# Designing an antibody Fv against the toxin RelE

The target is RelE, an addiction module toxin from Candidatus Sungbacteria, possibly represented here by a single domain. The binding site spans a helix, several strands and neighboring loops.

Target sequence: MPARKIEWIEYSSKYTRSFRKLPRGIQEKAREREYIFMADAFDPRLKTHKLHGIFQGYWGYSVDNKYRVIFRFLNGSDALFFDIGLHPIYGGSE

Starting heavy chain (HC) and light chain (LC): VH: QVQLQQPGAELVKPGASVKLSCKASGYTFTRNAIHWVKQRPGHGLEWIGEIFLSSGSPNYNEKIQKKATLTADKSSSTAFMQLSSLTSEDSAVYYCARQDLLTGEVVWGAGTTVTVSS VL: DILLTQSPAILSVSPGERVSFSCRASQSIDQDLHWYQQRTNGSPRLLIKYASELESGIPSRFSGSGSGTDFTLSINSVESEDIANYYCQQTASLTQTFGSGTKLEIK

The predicted pose of the binder on its target:
């Protein structure tokens, strides 16, 4: 499948707020994963997938085993980063 | 100090279009989003969408019929909302609001009262 | 859409009293709930963001609490300038929504 290149990322105020609260090591991983995302939003390392429920219309990709970015595609080759954080673990449902 | 200027009133005919302006001062234009909110008496506040000023990319409320087109002009520090195919249900006050994308702080314009009348 | 239910529709209190405004969400929205004041003929003004964070320039008599589905805005000593409508707003979903509002009156 052709790469889905992202040329510009818009960061919501919620994303910025959540990012500032992350452990520094996770902030660094998030920046590294962002480069991968911009080259191909569907790179297999990201495990990019559609979200459901309250996040219907958004997508998620993995920063590591526990942290995810919540985003949506905008017009053209832009994306909106809505939030970043640790997914709740309720009996193994991630 | 952030300030948003909106015209006070617009009178338009059914079926026509109107372009509402929201001129900003007192901040760096590109680090902000401009939100648009509709308020009808008895119908509360309704989020129309936002436009990100750095890219000019809009993000619309997908749960309502699309009436609005959001644009921005960096040279004049002005955001615009064009409303099309107007009906009496579009008569409302339309607010713009600036959200600082770094701090989350929000400032509102005074609103434009749009009246759709034969 | 996430429905926000505000109750009661009208609160009447005496100056100096403590007042609380209720907002209930139809689904959990964590802390993505914000409070606005709108005076007669005025624009909305953000008071509280993310359930409990006081906006810059807002008097400390305002406070917010709650998480999930039940949220409260409080004014610990009501002043005459607080006569207004108060709205909650959620930003947890793709479509942002507002509650129907609670009007504060001073006896």
């Amino acid at each position: 499948m052709p790469a889905r290149k992202i040329e510009w990322i818009e960061y919501s105020s919620k994303y910025t707020r959540s990012f500032r609260k992350l452990p520094r090591g996770i902030q660094e991983k998030a920046r590294e994963r962002e480069y991968i995302f911009m080259a191909d939003a569907f790179d297999p390392r990201l495990k990019t997938h559609k979200l459901h429920g309250i996040f219907q219309g958004y997508w998620g990709y993995s920063v590591d085993n526990k942290y995810r970015v919540i985003f949506r595609f905008l017009n053209g080759s832009d994306a909106l980063f809505f939030d970043i954080g640790l997914h709740p673990i309720y009996g193994g449902s991630e | 100090q952030v300030q948003l200027q909106q015209p006070g009133a617009e009178l338009v005919k059914p079926g026509a279009s109107v372009k509402l302006s929201c001129k900003a001062s007192g901040y760096t234009f590109t680090r902000n989003a401009i939100h648009w909110v509709k308020q009808r008496p008895g119908h509360g506040l309704e989020w129309i969408g936002e436009i990100f000023l750095s890219s000019g990319s809009p993000n619309y409320n997908e749960k309502i019929q699309k009436k609005a087109t959001l644009t921005a002009d960096k040279s004049s520090s002005t955001a615009f909302m064009q409303l099309s195919s107007l009906t009496s249900e579009d008569s409302a006050v339309y607010y713009c609001a600036r959200q600082d994308l770094l701090t989350g702080e929000v400032v509102w314009g005074a609103g434009t009262t749009v009246t759709v009348s034969s | 859409d996430i429905l926000l239910t505000q109750s009661p529709a009208i609160l009447s209190v005496s100056p100096g009293e403590r007042v609380s405004f209720s907002c209930r969400a139809s689904q959990s929205i964590d802390q993505d709930l914000h409070w606005y004041q709108q005076r007669t003929n005025g624009s909305p003004r953000l008071l509280i963001k993310y359930a409990s964070e006081l906006e810059s320039g807002i008097p400390s008599r305002f406070s917010g609490s709650g998480s999930g589905t039940d949220f409260t805005l409080s004014i610990n000593s009501v002043e005459s300038e607080d006569i207004a409508n108060y709205y909650c707003q959620q930003t947890a979903s793709l479509t942002q929504t507002f509650g129907s509002g609670t009007k504060l009156e001073i006896k």

Numbering is sequential along each chain. All structures and binding effects here are computed, and none is measured.

## HC Phe52→Ser + LC Tyr50→Trp

Q: The starting design is the first running best. Its HC Phe52, in CDR-H2, rests on target Glu10 and Leu80, and LC Tyr50, in CDR-L2, on target Lys14 and Arg17. What happens with serine and tryptophan, respectively?

A: Predicted binding is far weaker, and the variant cannot be placed reliably. Serine gives up a hydrophobic ring and tryptophan adds bulk, but their effects cannot be separated.

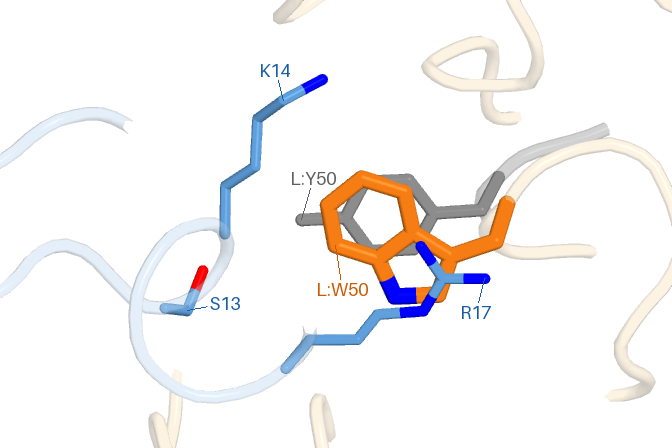
LC Tyr50→Trp overlaid on the earlier pose near target Ser13, Lys14 and Arg17, with the old side chain gray, the new orange and the target blue. These views use one predicted model apiece and draw its polar contacts as dashes; the discussion ignores those that don't recur across predictions.

## HC Ser55→Asp + LC Tyr50→Phe

Q: HC Ser55, in CDR-H2, touches target Glu10 and hydrogen-bonds to it through side chain and backbone. How does aspartate fare, paired with phenylalanine for LC Tyr50 against target Lys14 and Arg17?

A: The variant is far inferior by the score, with no dependable pose. Aspartate may repel target Glu10, though the missing tyrosine hydroxyl could also matter.

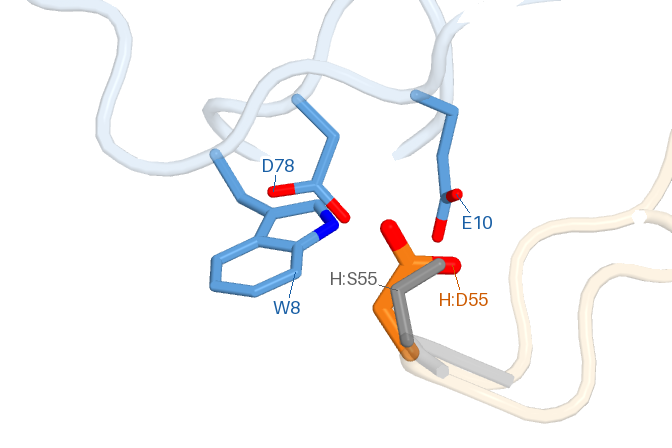
HC Ser55→Asp overlaid on the earlier pose near target Trp8, Glu10 and Asp78.

## HC Ser55→Asn + LC Tyr50→Arg

Q: What if asparagine replaces HC Ser55 at target Glu10, and arginine replaces LC Tyr50 at target Lys14 and Arg17?

A: Predicted binding is much weaker and the pose uncertain. Arginine would bring positive charge to an already positive helix, but either mutation could be responsible.

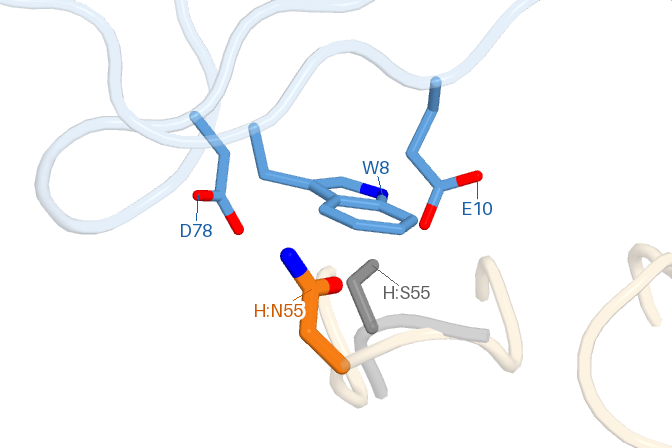
HC Ser55→Asn overlaid on the earlier pose near target Trp8, Glu10 and Asp78.

## HC Leu102→Ile

Q: HC Leu102, in CDR-H3, makes a backbone hydrogen bond to target Arg20. What does isoleucine do?

A: Predicted binding is about the same, so leucine stays. The bond survives, as might be expected of a backbone contact. HC Ser54 also gains packing and a hydrogen bond with target Trp8, to no evident benefit.

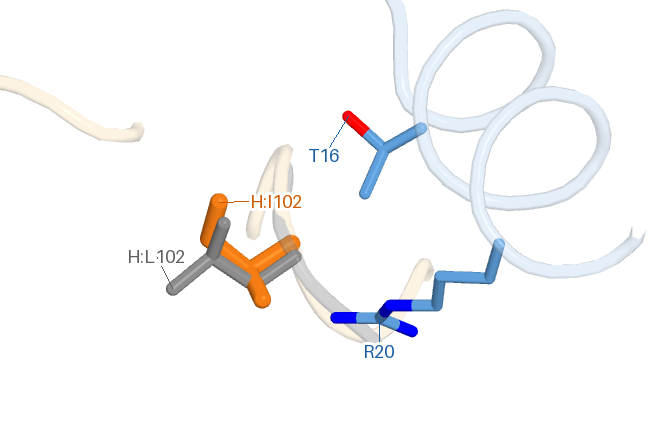
HC Leu102→Ile near target Thr16 and Arg20.

## HC Ser55→Tyr + LC Asp32→Glu

Q: HC Ser55 bonds to target Glu10, while LC Asp32, in CDR-L1, lies against target Lys14 in a salt bridge. What follows from lengthening both, to tyrosine and glutamate?

A: By the score, the result is greatly inferior, and no trustworthy pose emerges. The ring may crowd the strand, or the longer acid may misplace its charge.

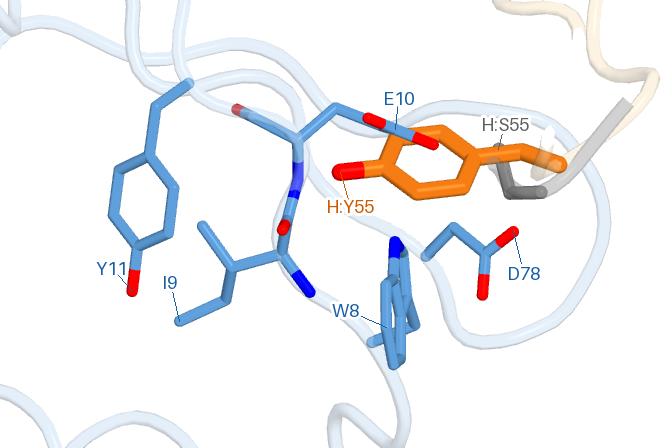
HC Ser55→Tyr overlaid on the earlier pose near target Trp8, Glu10, Tyr11 and Asp78.

## LC Tyr50→Arg

Q: LC Tyr50 lies against target Lys14 and Arg17. How does arginine fare on its own?

A: Predicted binding is far weaker. Arginine still touches target Arg17, but its charge sits near both that residue and target Lys21, making repulsion a likely cause. This mutation could account for the earlier drop when it was paired with HC Ser55→Asn.

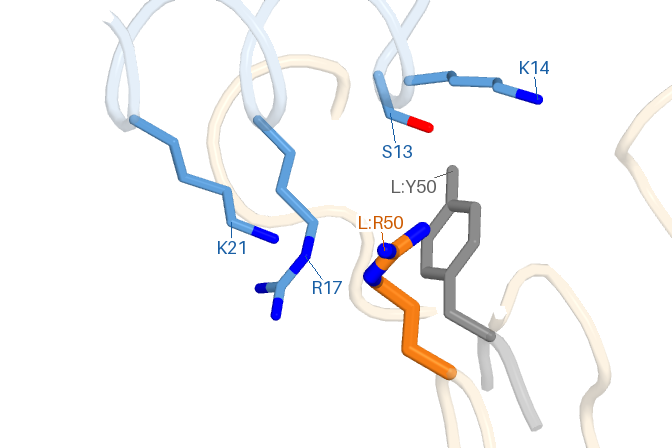
LC Tyr50→Arg near target Ser13, Lys14, Arg17 and Lys21.

## HC Gly104→Ala

Q: HC Gly104, in CDR-H3, only grazes target Ser13. What does adding a methyl group change?

A: The variant is roughly level by the score, and glycine stays. Alanine makes equally little contact, suggesting that the methyl fits but contributes little.

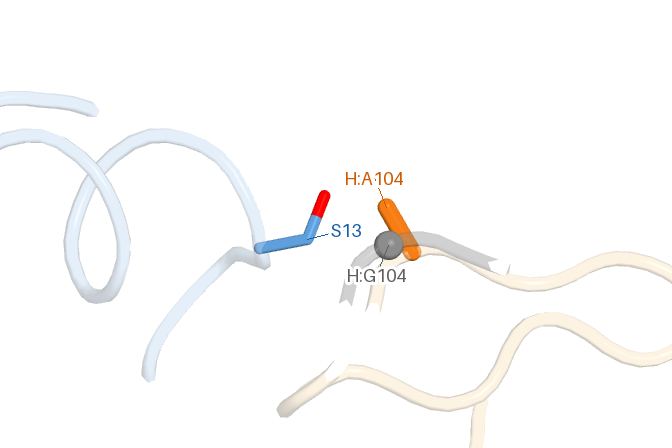
HC Gly104→Ala beside target Ser13.

## HC Gly104→Thr

Q: What about threonine for the same glycine, at the edge of target Ser13?

A: Predicted binding is weaker. Threonine packs against target Ser13, but LC Tyr50 loses its contact with target Lys14. A branched side chain may nudge the helix where alanine does not.

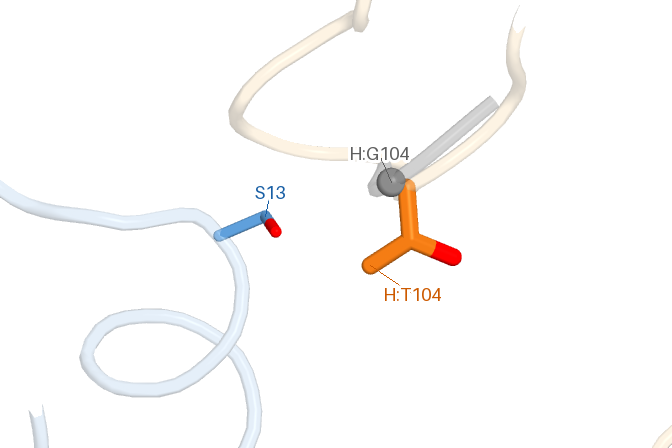
HC Gly104→Thr beside target Ser13.

## HC Gln99→Tyr

Q: HC Gln99, in CDR-H3, hydrogen-bonds to target Ser13. What is the effect of tyrosine?

A: This variant is far inferior by the score. Tyrosine finds no lasting target contact, and packing disappears between HC Ser55 and target Glu10, LC Tyr50 and target Lys14, and LC Leu94 and target Arg72. Such scattered losses suggest that the ring disturbs how the whole Fv sits.

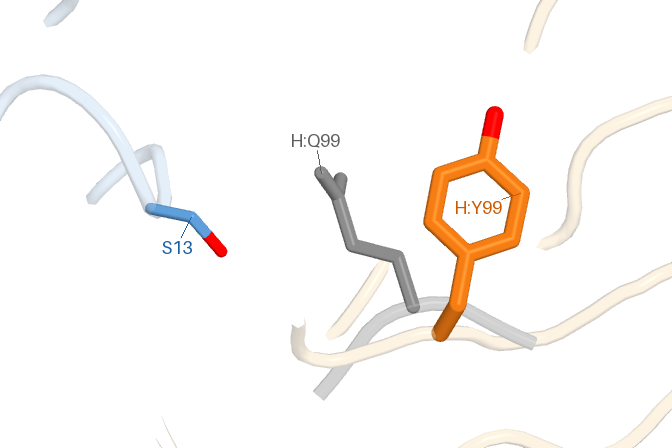
HC Gln99→Tyr near target Ser13.

## LC Ala92→Thr

Q: LC Ala92, in CDR-L3, touches target Ile54. How does threonine compare?

A: Predicted binding is stronger, and this becomes the running best. Threonine reaches both target Ile54 and Phe55, probably filling this hydrophobic patch more fully. HC Phe52 gains contact with target Leu74, HC Leu101 a backbone-to-backbone hydrogen bond with target Ser13, and LC Asp30 a salt bridge with target Lys14. The bridge from HC Glu62 to target Arg72 is lost.

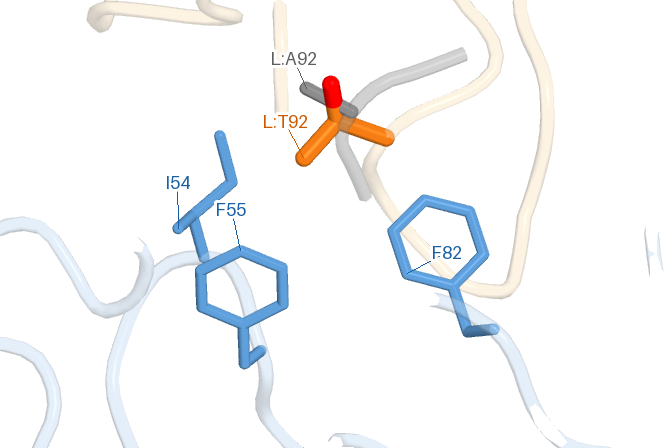
LC Ala92→Thr near target Ile54, Phe55 and Phe82.

## HC Phe52→Ser + HC Ser55→Asp

Q: With LC Thr92 carried forward, HC Phe52 covers target Glu10, Leu74 and Leu80, and HC Ser55 bonds to target Glu10. What do serine at 52 and aspartate at 55 produce?

A: Predicted binding is much weaker, with no reliable placement. Lost hydrophobic cover and acid-to-acid repulsion are both plausible, but neither mutation is tested alone.

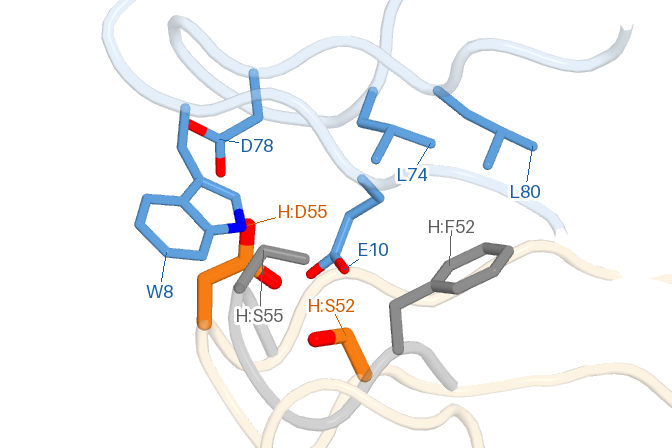
HC Phe52→Ser + HC Ser55→Asp overlaid on the earlier pose near target Glu10, Leu74, Asp78 and Leu80.

## HC Phe52→Trp

Q: How does a larger ring fare where HC Phe52 meets target Glu10, Leu74 and Leu80?

A: The two are comparable by the score, so phenylalanine stays. Tryptophan touches the same three residues, suggesting that either aromatic covers this surface adequately.

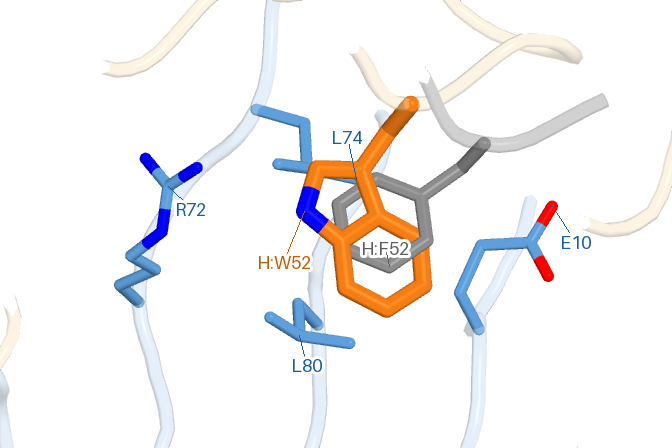
HC Phe52→Trp near target Glu10, Arg72, Leu74 and Leu80.

## HC Thr30→Tyr + HC Ser54→Lys

Q: HC Thr30, in CDR-H1, has no persistent target contact, and HC Ser54, in CDR-H2, now rests on target Trp8. What happens with tyrosine and lysine, respectively?

A: The variant is superior by the score and becomes the running best. Both new side chains pack against target Trp8, and lysine forms a salt bridge with target Asp78. Its long carbon chain and charged tip seem suited to an aromatic ring beside an acid, though this comparison cannot divide the credit.

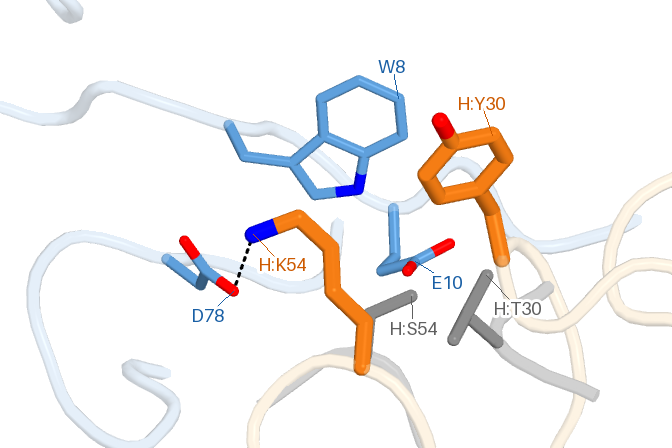
HC Thr30→Tyr + HC Ser54→Lys near target Trp8, Glu10 and Asp78, with the old binder overlaid on the new pose.

## HC Ser55→Trp + LC Gln27→Phe

Q: In the running best, HC Ser55 now lies against target Leu74 and Asp78, while LC Gln27, in CDR-L1, touches target Ile54. What do tryptophan and phenylalanine bring?

A: Predicted binding is weaker. Phenylalanine keeps the Ile54 contact, and tryptophan touches target Glu10, Leu74 and Asp78, hydrogen-bonding to the last. Despite new hydrogen bonds elsewhere, HC Lys54 loses target Trp8 and Asp78, and HC Gly56 loses its backbone bond to target Asn75. Tryptophan may displace its neighbors, although the LC mutation could contribute.

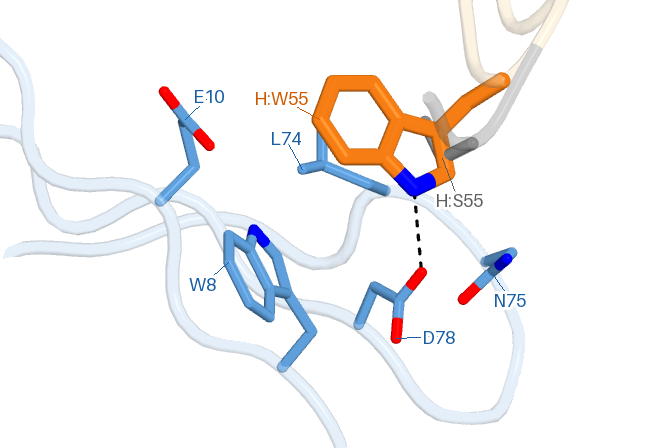
HC Ser55→Trp near target Trp8, Glu10, Leu74, Asn75 and Asp78.

## HC Tyr30→Leu

Q: HC Tyr30 leans on target Trp8. What changes with leucine?

A: Predicted binding is essentially unchanged, and tyrosine is retained. Leucine makes no steady target contact, so the ring appears dispensable. That points indirectly to HC Lys54 as the larger part of the earlier paired gain.

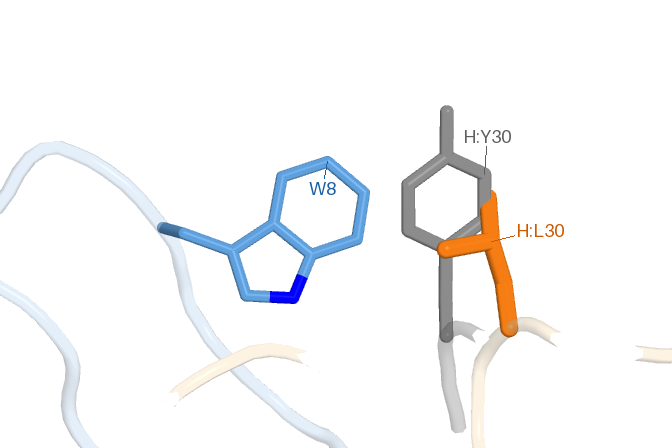
HC Tyr30→Leu near target Trp8.

## LC Thr92→Ile

Q: LC Thr92 sits against target Ile54 and Phe55. What if isoleucine takes its place?

A: By the score it is about equal, so threonine stays. Isoleucine keeps both contacts, suggesting the hydroxyl is unnecessary. HC Ser57 loses a hydrogen bond to target Asn75, while LC Asp30 is relieved of a like-charge approach to target Asp83.

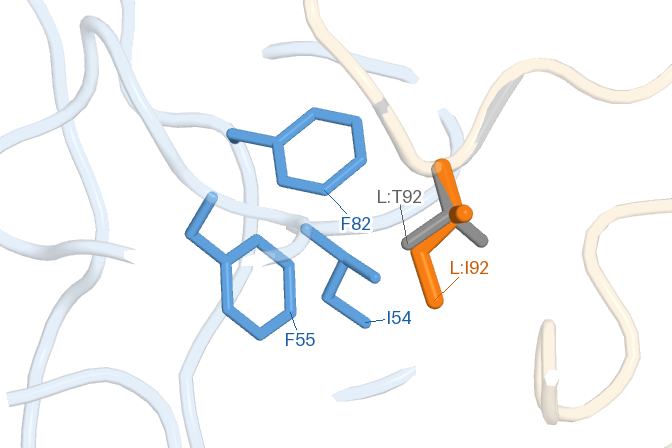
LC Thr92→Ile near target Ile54, Phe55 and Phe82.

## LC Thr92→Ser

Q: And if serine replaces that threonine against target Ile54 and Phe55?

A: Predicted binding is weaker. Serine merely brushes target Ile54, Phe55, Tyr58 and Phe82. The HC Ser57 bond to target Asn75 also goes, but isoleucine loses it without net cost, so reduced packing is the likelier cause. Branched threonine and isoleucine seem to fill space that alanine and serine leave open.

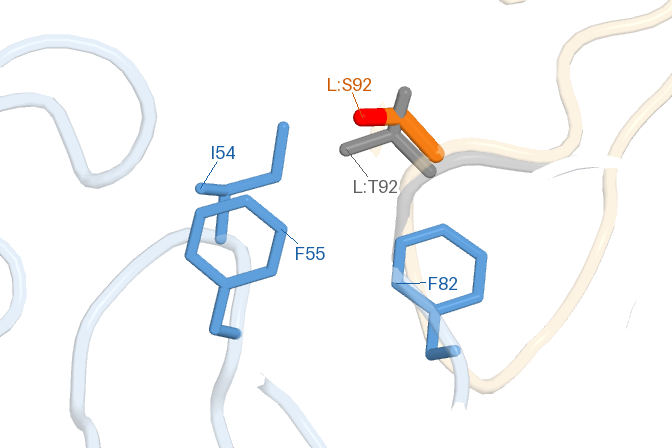
LC Thr92→Ser near target Ile54, Phe55 and Phe82.

## HC Ser55→Lys

Q: HC Ser55 touches target Leu74 and Asp78. How does lysine fare there?

A: The variant is inferior by the score. The new lysine contacts target Trp8 and forms a salt bridge with target Asp78, but the pose shifts. HC Asn59 and Glu62 engage target Arg72, and HC Phe52 trades target Leu74 for Glu10. HC Lys54 loses its own bridge, and HC Gly56 its bond to target Asn75. The two lysines probably compete for one acid.

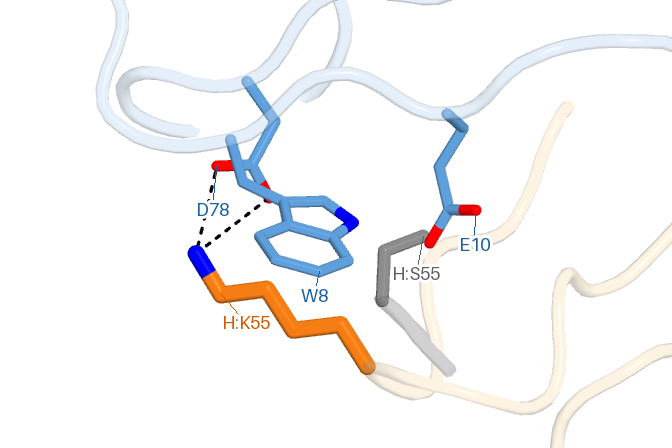
HC Ser55→Lys near target Trp8, Glu10 and Asp78, with the old binder overlaid on the new pose.

## The overall best design

The best design carries HC Thr30→Tyr + HC Ser54→Lys + LC Ala92→Thr. Its predicted binding is stronger than the starting design's, and its interface is modelled with confidence.

Final sequences: VH: QVQLQQPGAELVKPGASVKLSCKASGYTFYRNAIHWVKQRPGHGLEWIGEIFLKSGSPNYNEKIQKKATLTADKSSSTAFMQLSSLTSEDSAVYYCARQDLLTGEVVWGAGTTVTVSS VL: DILLTQSPAILSVSPGERVSFSCRASQSIDQDLHWYQQRTNGSPRLLIKYASELESGIPSRFSGSGSGTDFTLSINSVESEDIANYYCQQTTSLTQTFGSGTKLEIK

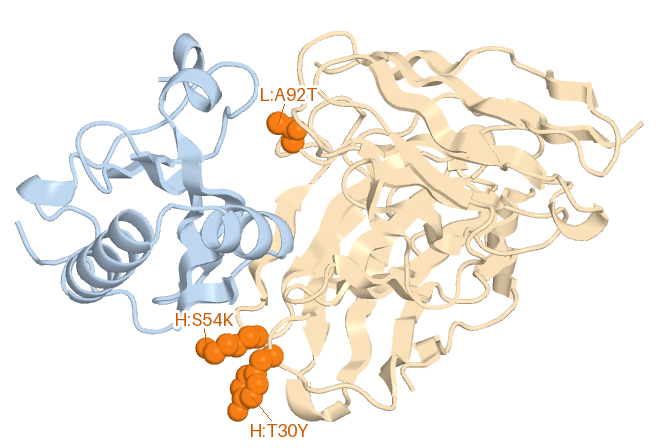
The final complex, with the target pale blue, the binder pale orange and side chains that differ from the start as orange spheres.

## What this target wants from a binder

On the strands, the predictions favor an aromatic at HC 52 over target Leu74 and Leu80, and lysine at HC 54 reaching target Trp8 and Asp78. HC 30 tolerates tyrosine or leucine. Serine remains the choice at HC 55, beside the bonds from HC Gly56 and Ser57 to target Asn75. Every variant replacing it has weaker predicted binding, though only lysine is tested alone.

At the loop bearing target Ile54 and Phe55, the predictions favor a branched side chain, threonine or isoleucine, at LC 92, with LC Leu94 packing nearby on target Tyr58 and Arg72. On the positive helix, the best model keeps LC Tyr50 flanked by acids: LC Asp30 and Asp32 pair with target Lys14, and LC Glu53 with target Arg17. HC Leu101 holds target Ser13 through the backbone.

The predictions disfavor positive charge at LC 50, a second lysine at HC 55, small side chains at LC 92, tyrosine in place of HC Gln99, and threonine at HC 104, where glycine or alanine fits. An added contact appears to be of little use when it displaces those around it.